# Substitutions at the interface between a minibinder and a HicA family toxin

Target sequence, from a HicA family toxin of a type II toxin-antitoxin system: MPKLGPISLRVFIARMKKFGFAGPHQEGKHPYMVKETVTLTVPNPHDGEISQDLLIRLLRQAGITRAEWMNWEG

Starting design, a minibinder of 73 residues: SERLEALYDLFFIESRINTAIVSVLARLARESGGEAAEEYRELIERVMRIFHKIDEVILDLILEEERRLRERQ

This is the structural model for those sequences.
Amino acid sequence: MPKLGPISLRVFIARMKKFGFAGPHQEGKHPYMVKETVTLTVPNPHDGEISQDLLIRLLRQAGITRAEWMNWEG
Amino acid sequence: SERLEALYDLFFIESRINTAIVSVLARLARESGGEAAEEYRELIERVMRIFHKIDEVILDLILEEERRLRERQ
């Protein structure tokens, strides 16, 4: 089974839009995205990459399973 | 790192609280009309802004700790 890898901020945001999240909305350093009543603050790391560990937590907050995320091909 | 795991947990816990509060207020706004509905929508906006500010602090700490650990590895 392929592992979640680190992901660029740009790719993460693009894929979140495909899961129905609106945004990003820039208010401060870390933008946020919204779907229904779920608000997700998206980390804006200096090097533009979101770690695997942080990605796992972001997906959990968004209510997206690993299977759903990995099956999305763009 | 024990510190990083605590920060990840904190990030998740407050996100669940935020969603729960907004979900209740959104239901109340849908069930109400006029001024009451507008008041609930204003509360939703304020809750979202408060938790976003909390998230900015937590994420800065997470990203700094991740960087520190990478440099020491």

The site on the target comprised a helical face (D53, L54, R57, L58, R60 and Q61), a strand surface including Y32, V34, T39 and T41, and neighbouring loops carrying E27 to P31, E36, T37, P43, P45 and S51. Helix 1 of the binder lay against the helical face and extended to target T37, while helix 2 crossed the strand surface and the loops beside it.

All structures and outcomes described here were predicted by computation, and none was measured experimentally. Each trial was made from, and compared with, the best design up to that point, termed the template.

## The helical face, the strand surface and the H30 loop

Trial 1, Y8→E + E56→I + L59→I, scored below the template. On binder helix 1, Y8 had rested against target D53, L54 and R57. Glutamate formed a salt bridge with R57, but gave up the broader packing and brought a negative charge close to D53. On helix 2, I56 touched target K29 and H30 without the hydrogen bonds that E56 had made to their backbone, whereas I59 kept the partners of the leucine. Charge repulsion and lost hydrogen bonds were both plausible costs, although the trial did not separate them.

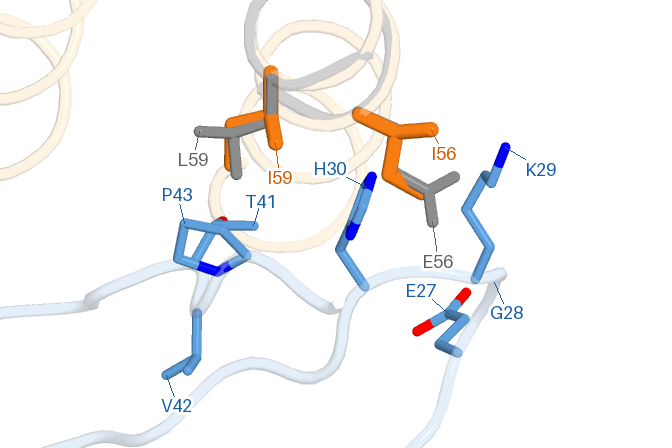
E56→I and L59→I beside target K29, H30, T41 and P43, with old side chains in gray, new ones in orange and target residues in blue. Only one of the repeated predictions is pictured each time, with dashes for its possible hydrogen bonds; some don't hold up in repeat predictions, and the text doesn't count them.

With D55→Y, trial 2 scored far below the template. The aspartate, on binder helix 2, had lain against target T41 and hydrogen-bonded to it. The variant could not be placed reliably on the target, so crowding by the much larger ring remained only a possible explanation.

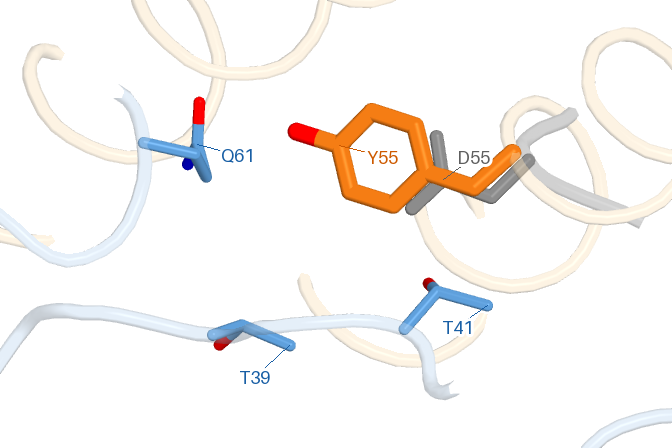
D55→Y with target T39, T41 and Q61.

Trial 3 combined F11→Y + F12→H + E66→S and scored below the template. On binder helix 1, Y11 kept target L58 and hydrogen-bonded to Q61 but no longer reached L54, while H12 retained target R60 and lost Q61. On helix 2, the short serine lacked the hydrogen bond from E66 to target S51. Binder I62 also parted from target L54, suggesting poorer coverage of this hydrophobic patch, though no single substitution could be blamed.

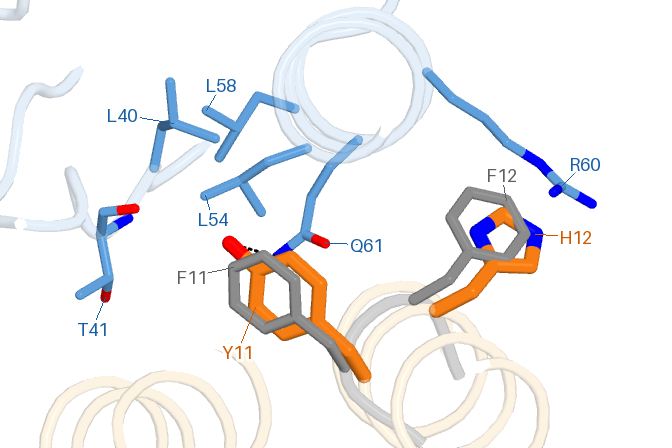
F11→Y and F12→H with target L54, L58, R60 and Q61.

In trial 4, F11→I + H52→I + D60→L scored far below the template. Binder F11 had covered target L54 and L58. On helix 2, H52 had hydrogen-bonded to target T41 and the backbone of E27 and H30, and D60 had formed a salt bridge with target K29 and a hydrogen bond with H30. Aliphatic side chains cannot make these polar interactions, which may explain why no dependable complex was predicted.

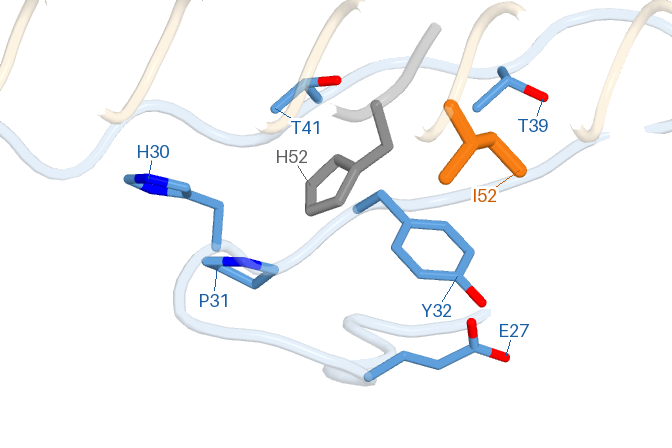
H52→I among target E27, H30, Y32 and T41.

Trial 5, the single substitution E66→W, scored below the template. Near the end of binder helix 2, a hydrogen bond to target S51 gave way to simple packing against that serine. Binder F11 and I62 both lost contact with target L54, and binder H52 lost its bond to the backbone of target E27. The bulky indole may therefore have disturbed the fit well beyond its own position.

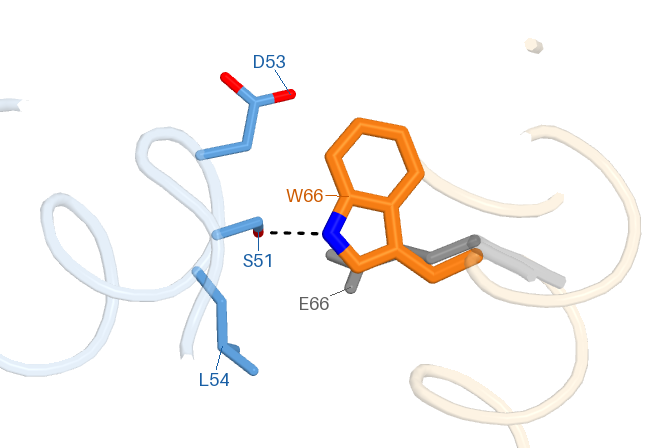
E66→W near target S51, D53 and L54.

The substitutions of trial 6, Y8→D + N18→L + V22→N, scored far below the template. All lay on binder helix 1, where Y8 had covered part of the helical face, N18 had only grazed target T39, and V22 had leaned on target T37. The resulting model was too uncertain for contacts to be assigned. An aspartate near target D53 could have been repelled, and the removal of nonpolar surface at binder positions 8 and 22 could also have contributed.

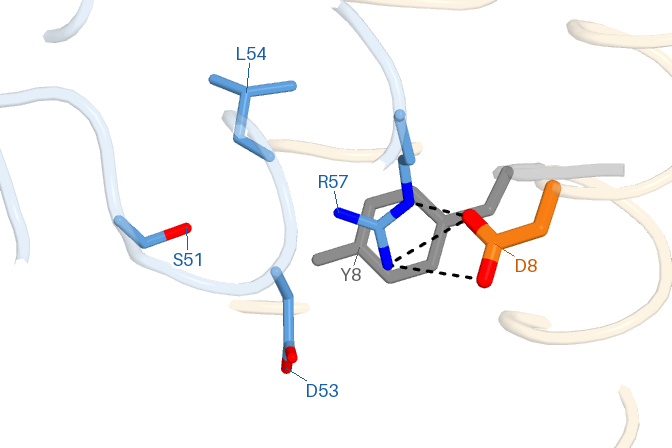
Y8→D beside target D53, L54 and R57.

Trial 7 introduced F11→N + H52→W + D60→N and scored far below the template. It put a polar amide opposite the target's leucines, enlarged the binder ring that had fitted against target Y32 and T41, and removed the charge that had paired with target K29. Any of these might have been harmful, and no trustworthy arrangement of the chains emerged to distinguish them.

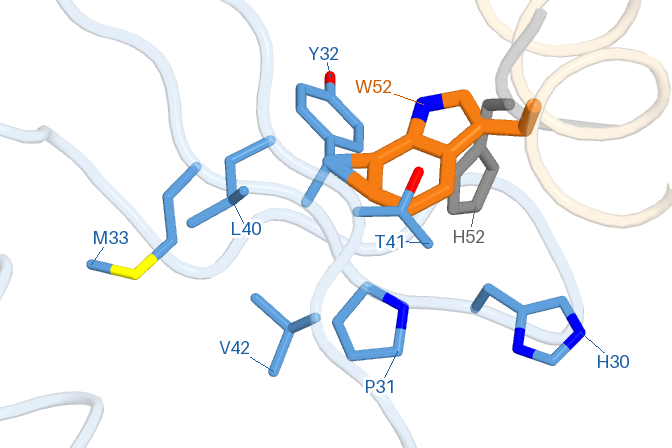
H52→W with target H30, P31, Y32 and T41.

D55→S, in trial 8, scored far below the template. The binder aspartate had engaged target T41, but the serine variant had no well-defined position on the target. Because serine is smaller than aspartate, excess bulk could not be a general explanation for the sensitivity of this position.

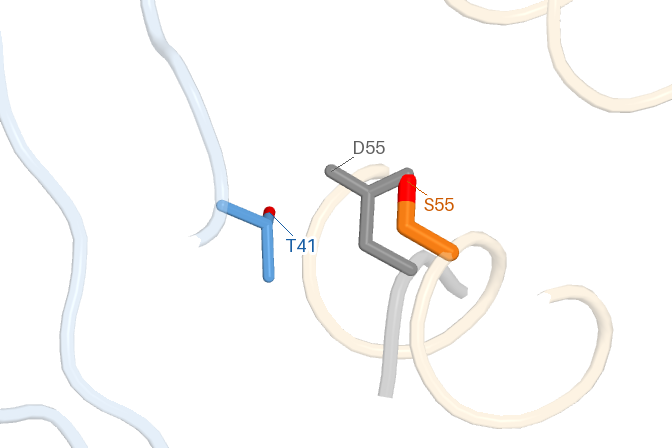
D55→S opposite target T41.

In trial 9, F11→S scored below the template. The serine hydrogen-bonded to target R57, but the packing of the phenyl ring against target L54, L58 and Q61 disappeared. Other contacts went with it, including those of binder E5 with target R57 and binder I62 with target L54. This isolated substitution suggested that hydrophobic coverage at position 11 was worth more than a new polar contact.

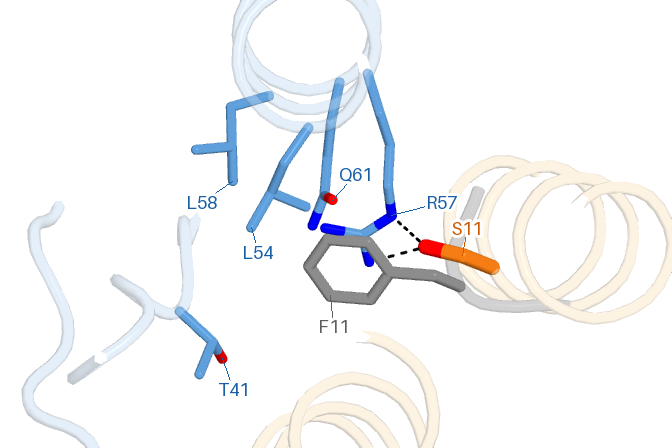
F11→S with target L54, R57, L58 and Q61.

Trial 10 made the substitution D55→H, which scored far below the template. Histidine can in principle hydrogen-bond to target T41 as the aspartate had, yet the prediction yielded no reliable complex. Hydrogen-bonding capacity alone thus appeared insufficient at binder position 55. The starting design remained the template.

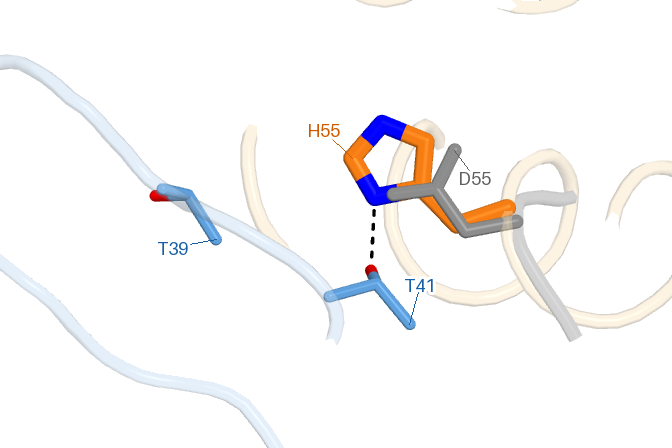
D55→H beside target T39 and T41.

## The strands and loop around V34 and T39

Trial 11, M48→R, scored far above the template. The methionine, on binder helix 2, had made only glancing contact with target T39. Arginine lay along target V34 and T39 and hydrogen-bonded to T39 and the backbone of E36, while binder T19 gained contact with target T37. Its aliphatic stem and terminal hydrogen-bond donors seemed well matched to a surface offering both nonpolar groups and oxygen acceptors. R48 was carried forward in the new template.

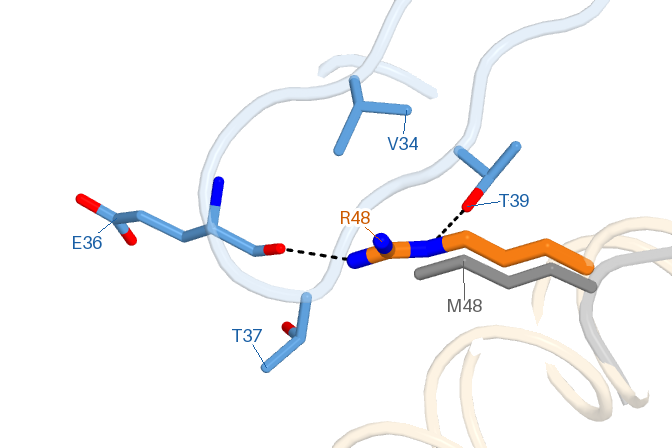
M48→R with target V34, E36, T37 and T39.

## The surface from Q61 across T41 to the H30 loop

With F12→L, trial 12 scored above the template. On binder helix 1, leucine lay against target R60 and Q61 just as phenylalanine had, so the contacts did not explain the gain. A smaller aliphatic group may have fitted more easily against these long polar side chains. L12 joined R48 in the template.

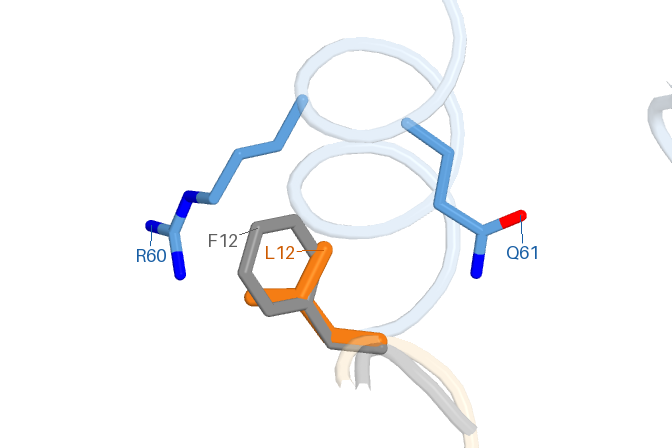
F12→L beside target R60 and Q61.

Trial 13, Y8→M + F11→Y + D55→E, scored far below the template. Binder M8 kept the partners of the tyrosine, and E55 still touched and hydrogen-bonded to target T41. Binder Y11 gained a bond to the backbone of target T41 but, as in trial 3, lost target L54. The added hydroxyl or the longer acid may have been poorly accommodated, but these modest contact changes did not account for so large a decline.

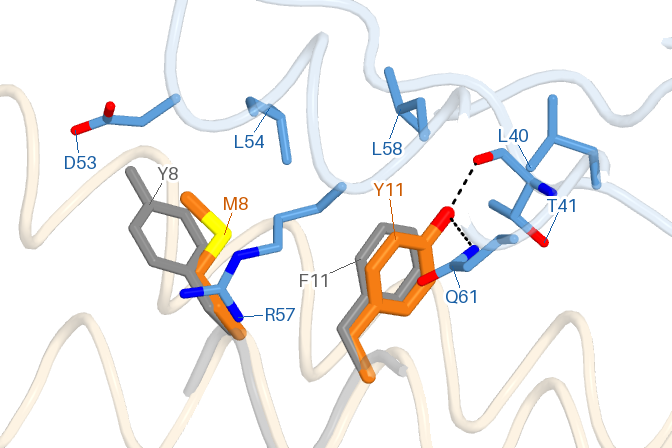
F11→Y and Y8→M with target T41, D53, L54, R57, L58 and Q61.

In trial 14, S15→N + D55→A + E56→M scored above the template. On binder helix 1, N15 exchanged the serine's hydrogen bond to target Q61 for one to the backbone of target T39, while still touching Q61. Binder A55 lay against target T41, which now hydrogen-bonded to binder H52, as it had in the starting design. Binder M56 ran along target E27, G28 and H30 without the glutamate's bonds to the loop backbone.

All three substitutions entered the template, and none could be credited alone. Aspartate was evidently dispensable at position 55 in this setting. Because the surrounding binder sequence differed from that of trial 8, however, the result did not establish that alanine was inherently preferable to serine.

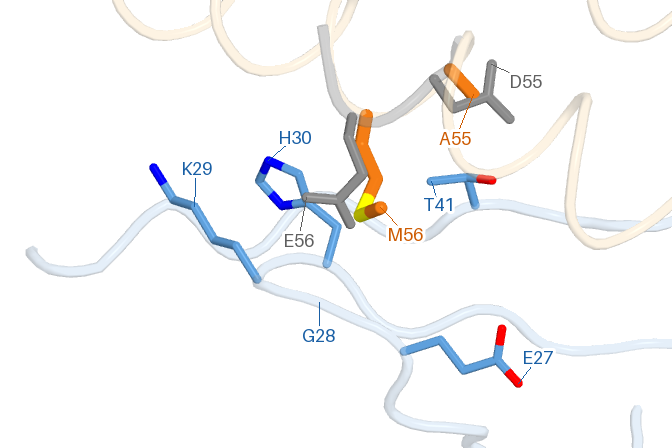
E56→M and D55→A with target E27, G28, H30 and T41.

## The margins of the interface and beyond

Trial 15, A36→R, scored about level with the template and was not retained. Neither side chain at this position on binder helix 2 made persistent contact with the target, so the added arginine presumably had nothing to engage.

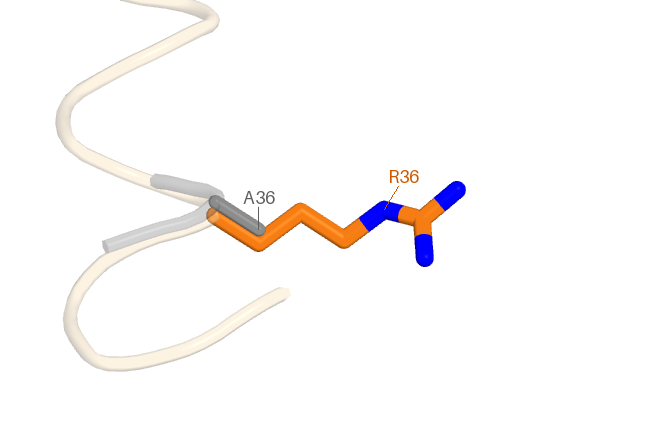
A36→R, with no target residue near enough to be drawn.

In trial 16, E5→I scored roughly the same as the template. Near the start of binder helix 1, the glutamate had formed a salt bridge with target R57, whereas isoleucine found no lasting partner. The bridge apparently contributed little, as is common for ion pairs exposed to water. The template kept E5.

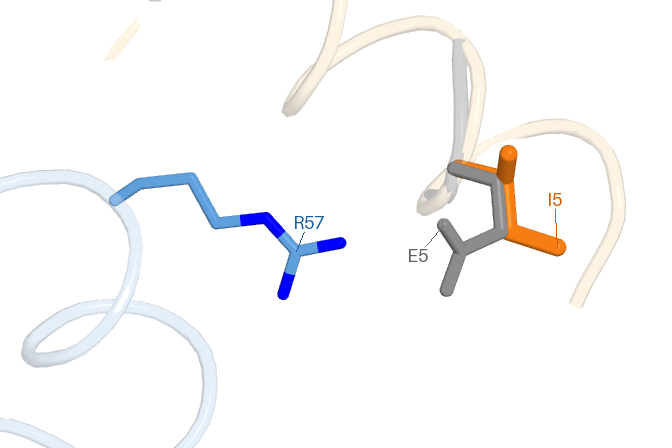
E5→I near target R57.

Trial 17, R48→Q, scored below the template. Glutamine preserved the hydrogen bond to target T39, but lost the packing against V34 and T39 and the bond to the E36 backbone. With methionine and glutamine both inferior at binder position 48, the advantage of arginine probably lay in combining reach, packing and hydrogen bonding, perhaps helped by its charge. R48 was kept.

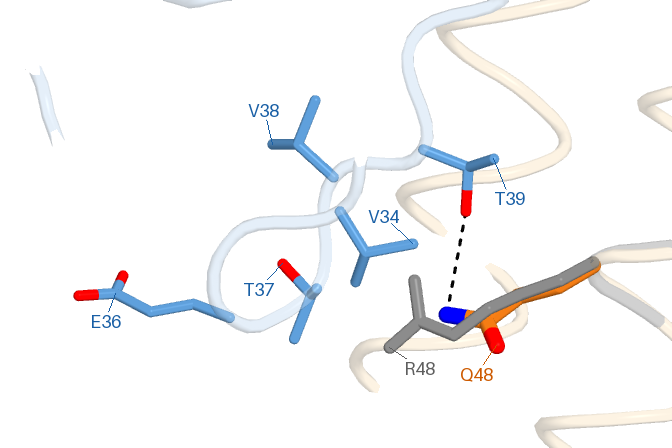
R48→Q with target V34, E36, T37 and T39.

## The interface as a whole

The best design was that of trial 14, which carried F12→L + S15→N + M48→R + D55→A + E56→M relative to the start. It scored far above the starting design, and its interface was predicted with confidence.

Final sequence: SERLEALYDLFLIENRINTAIVSVLARLARESGGEAAEEYRELIERVRRIFHKIAMVILDLILEEERRLRERQ

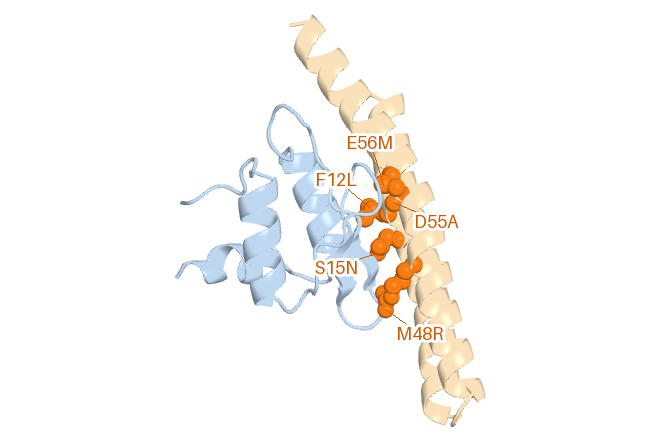
The whole final complex, with the target in pale blue, the binder in pale orange and the side chains that differ from the start as orange spheres.

On the target's strand surface, the predictions most clearly favoured arginine at binder position 48, long enough to lie across target V34 and T39 and donate a hydrogen bond to the E36 backbone. On the helical face they favoured hydrophobic coverage, with binder F11 over target L54 and L58, and leucine in preference to phenylalanine at binder position 12. Binder Y8 extended this coverage, although it was only ever replaced alongside other residues.

Around target T39, T41 and the H30 loop, the favoured binder combined an amide at position 15, a small nonpolar side chain at 55 and a flexible hydrophobic one at 56, supported only as a set. It also kept H52, bonded to the loop backbone, and D60, paired with target K29, for which the evidence likewise came from combined substitutions. Opposite target S51, glutamate was preferred to tryptophan at binder position 66.

The predictions argued against serine at binder position 11, glutamine or methionine at 48, and a lone change of D55 to tyrosine, histidine or serine. Combinations that placed an acid at position 8, near target D53, or tyrosine at 11 were also disfavoured. Binder positions 5 and 36 were indifferent to the substitutions tried, so predicted binding appeared to depend less on peripheral charge than on covering the target's leucines and fitting closely against its strands and loop backbone.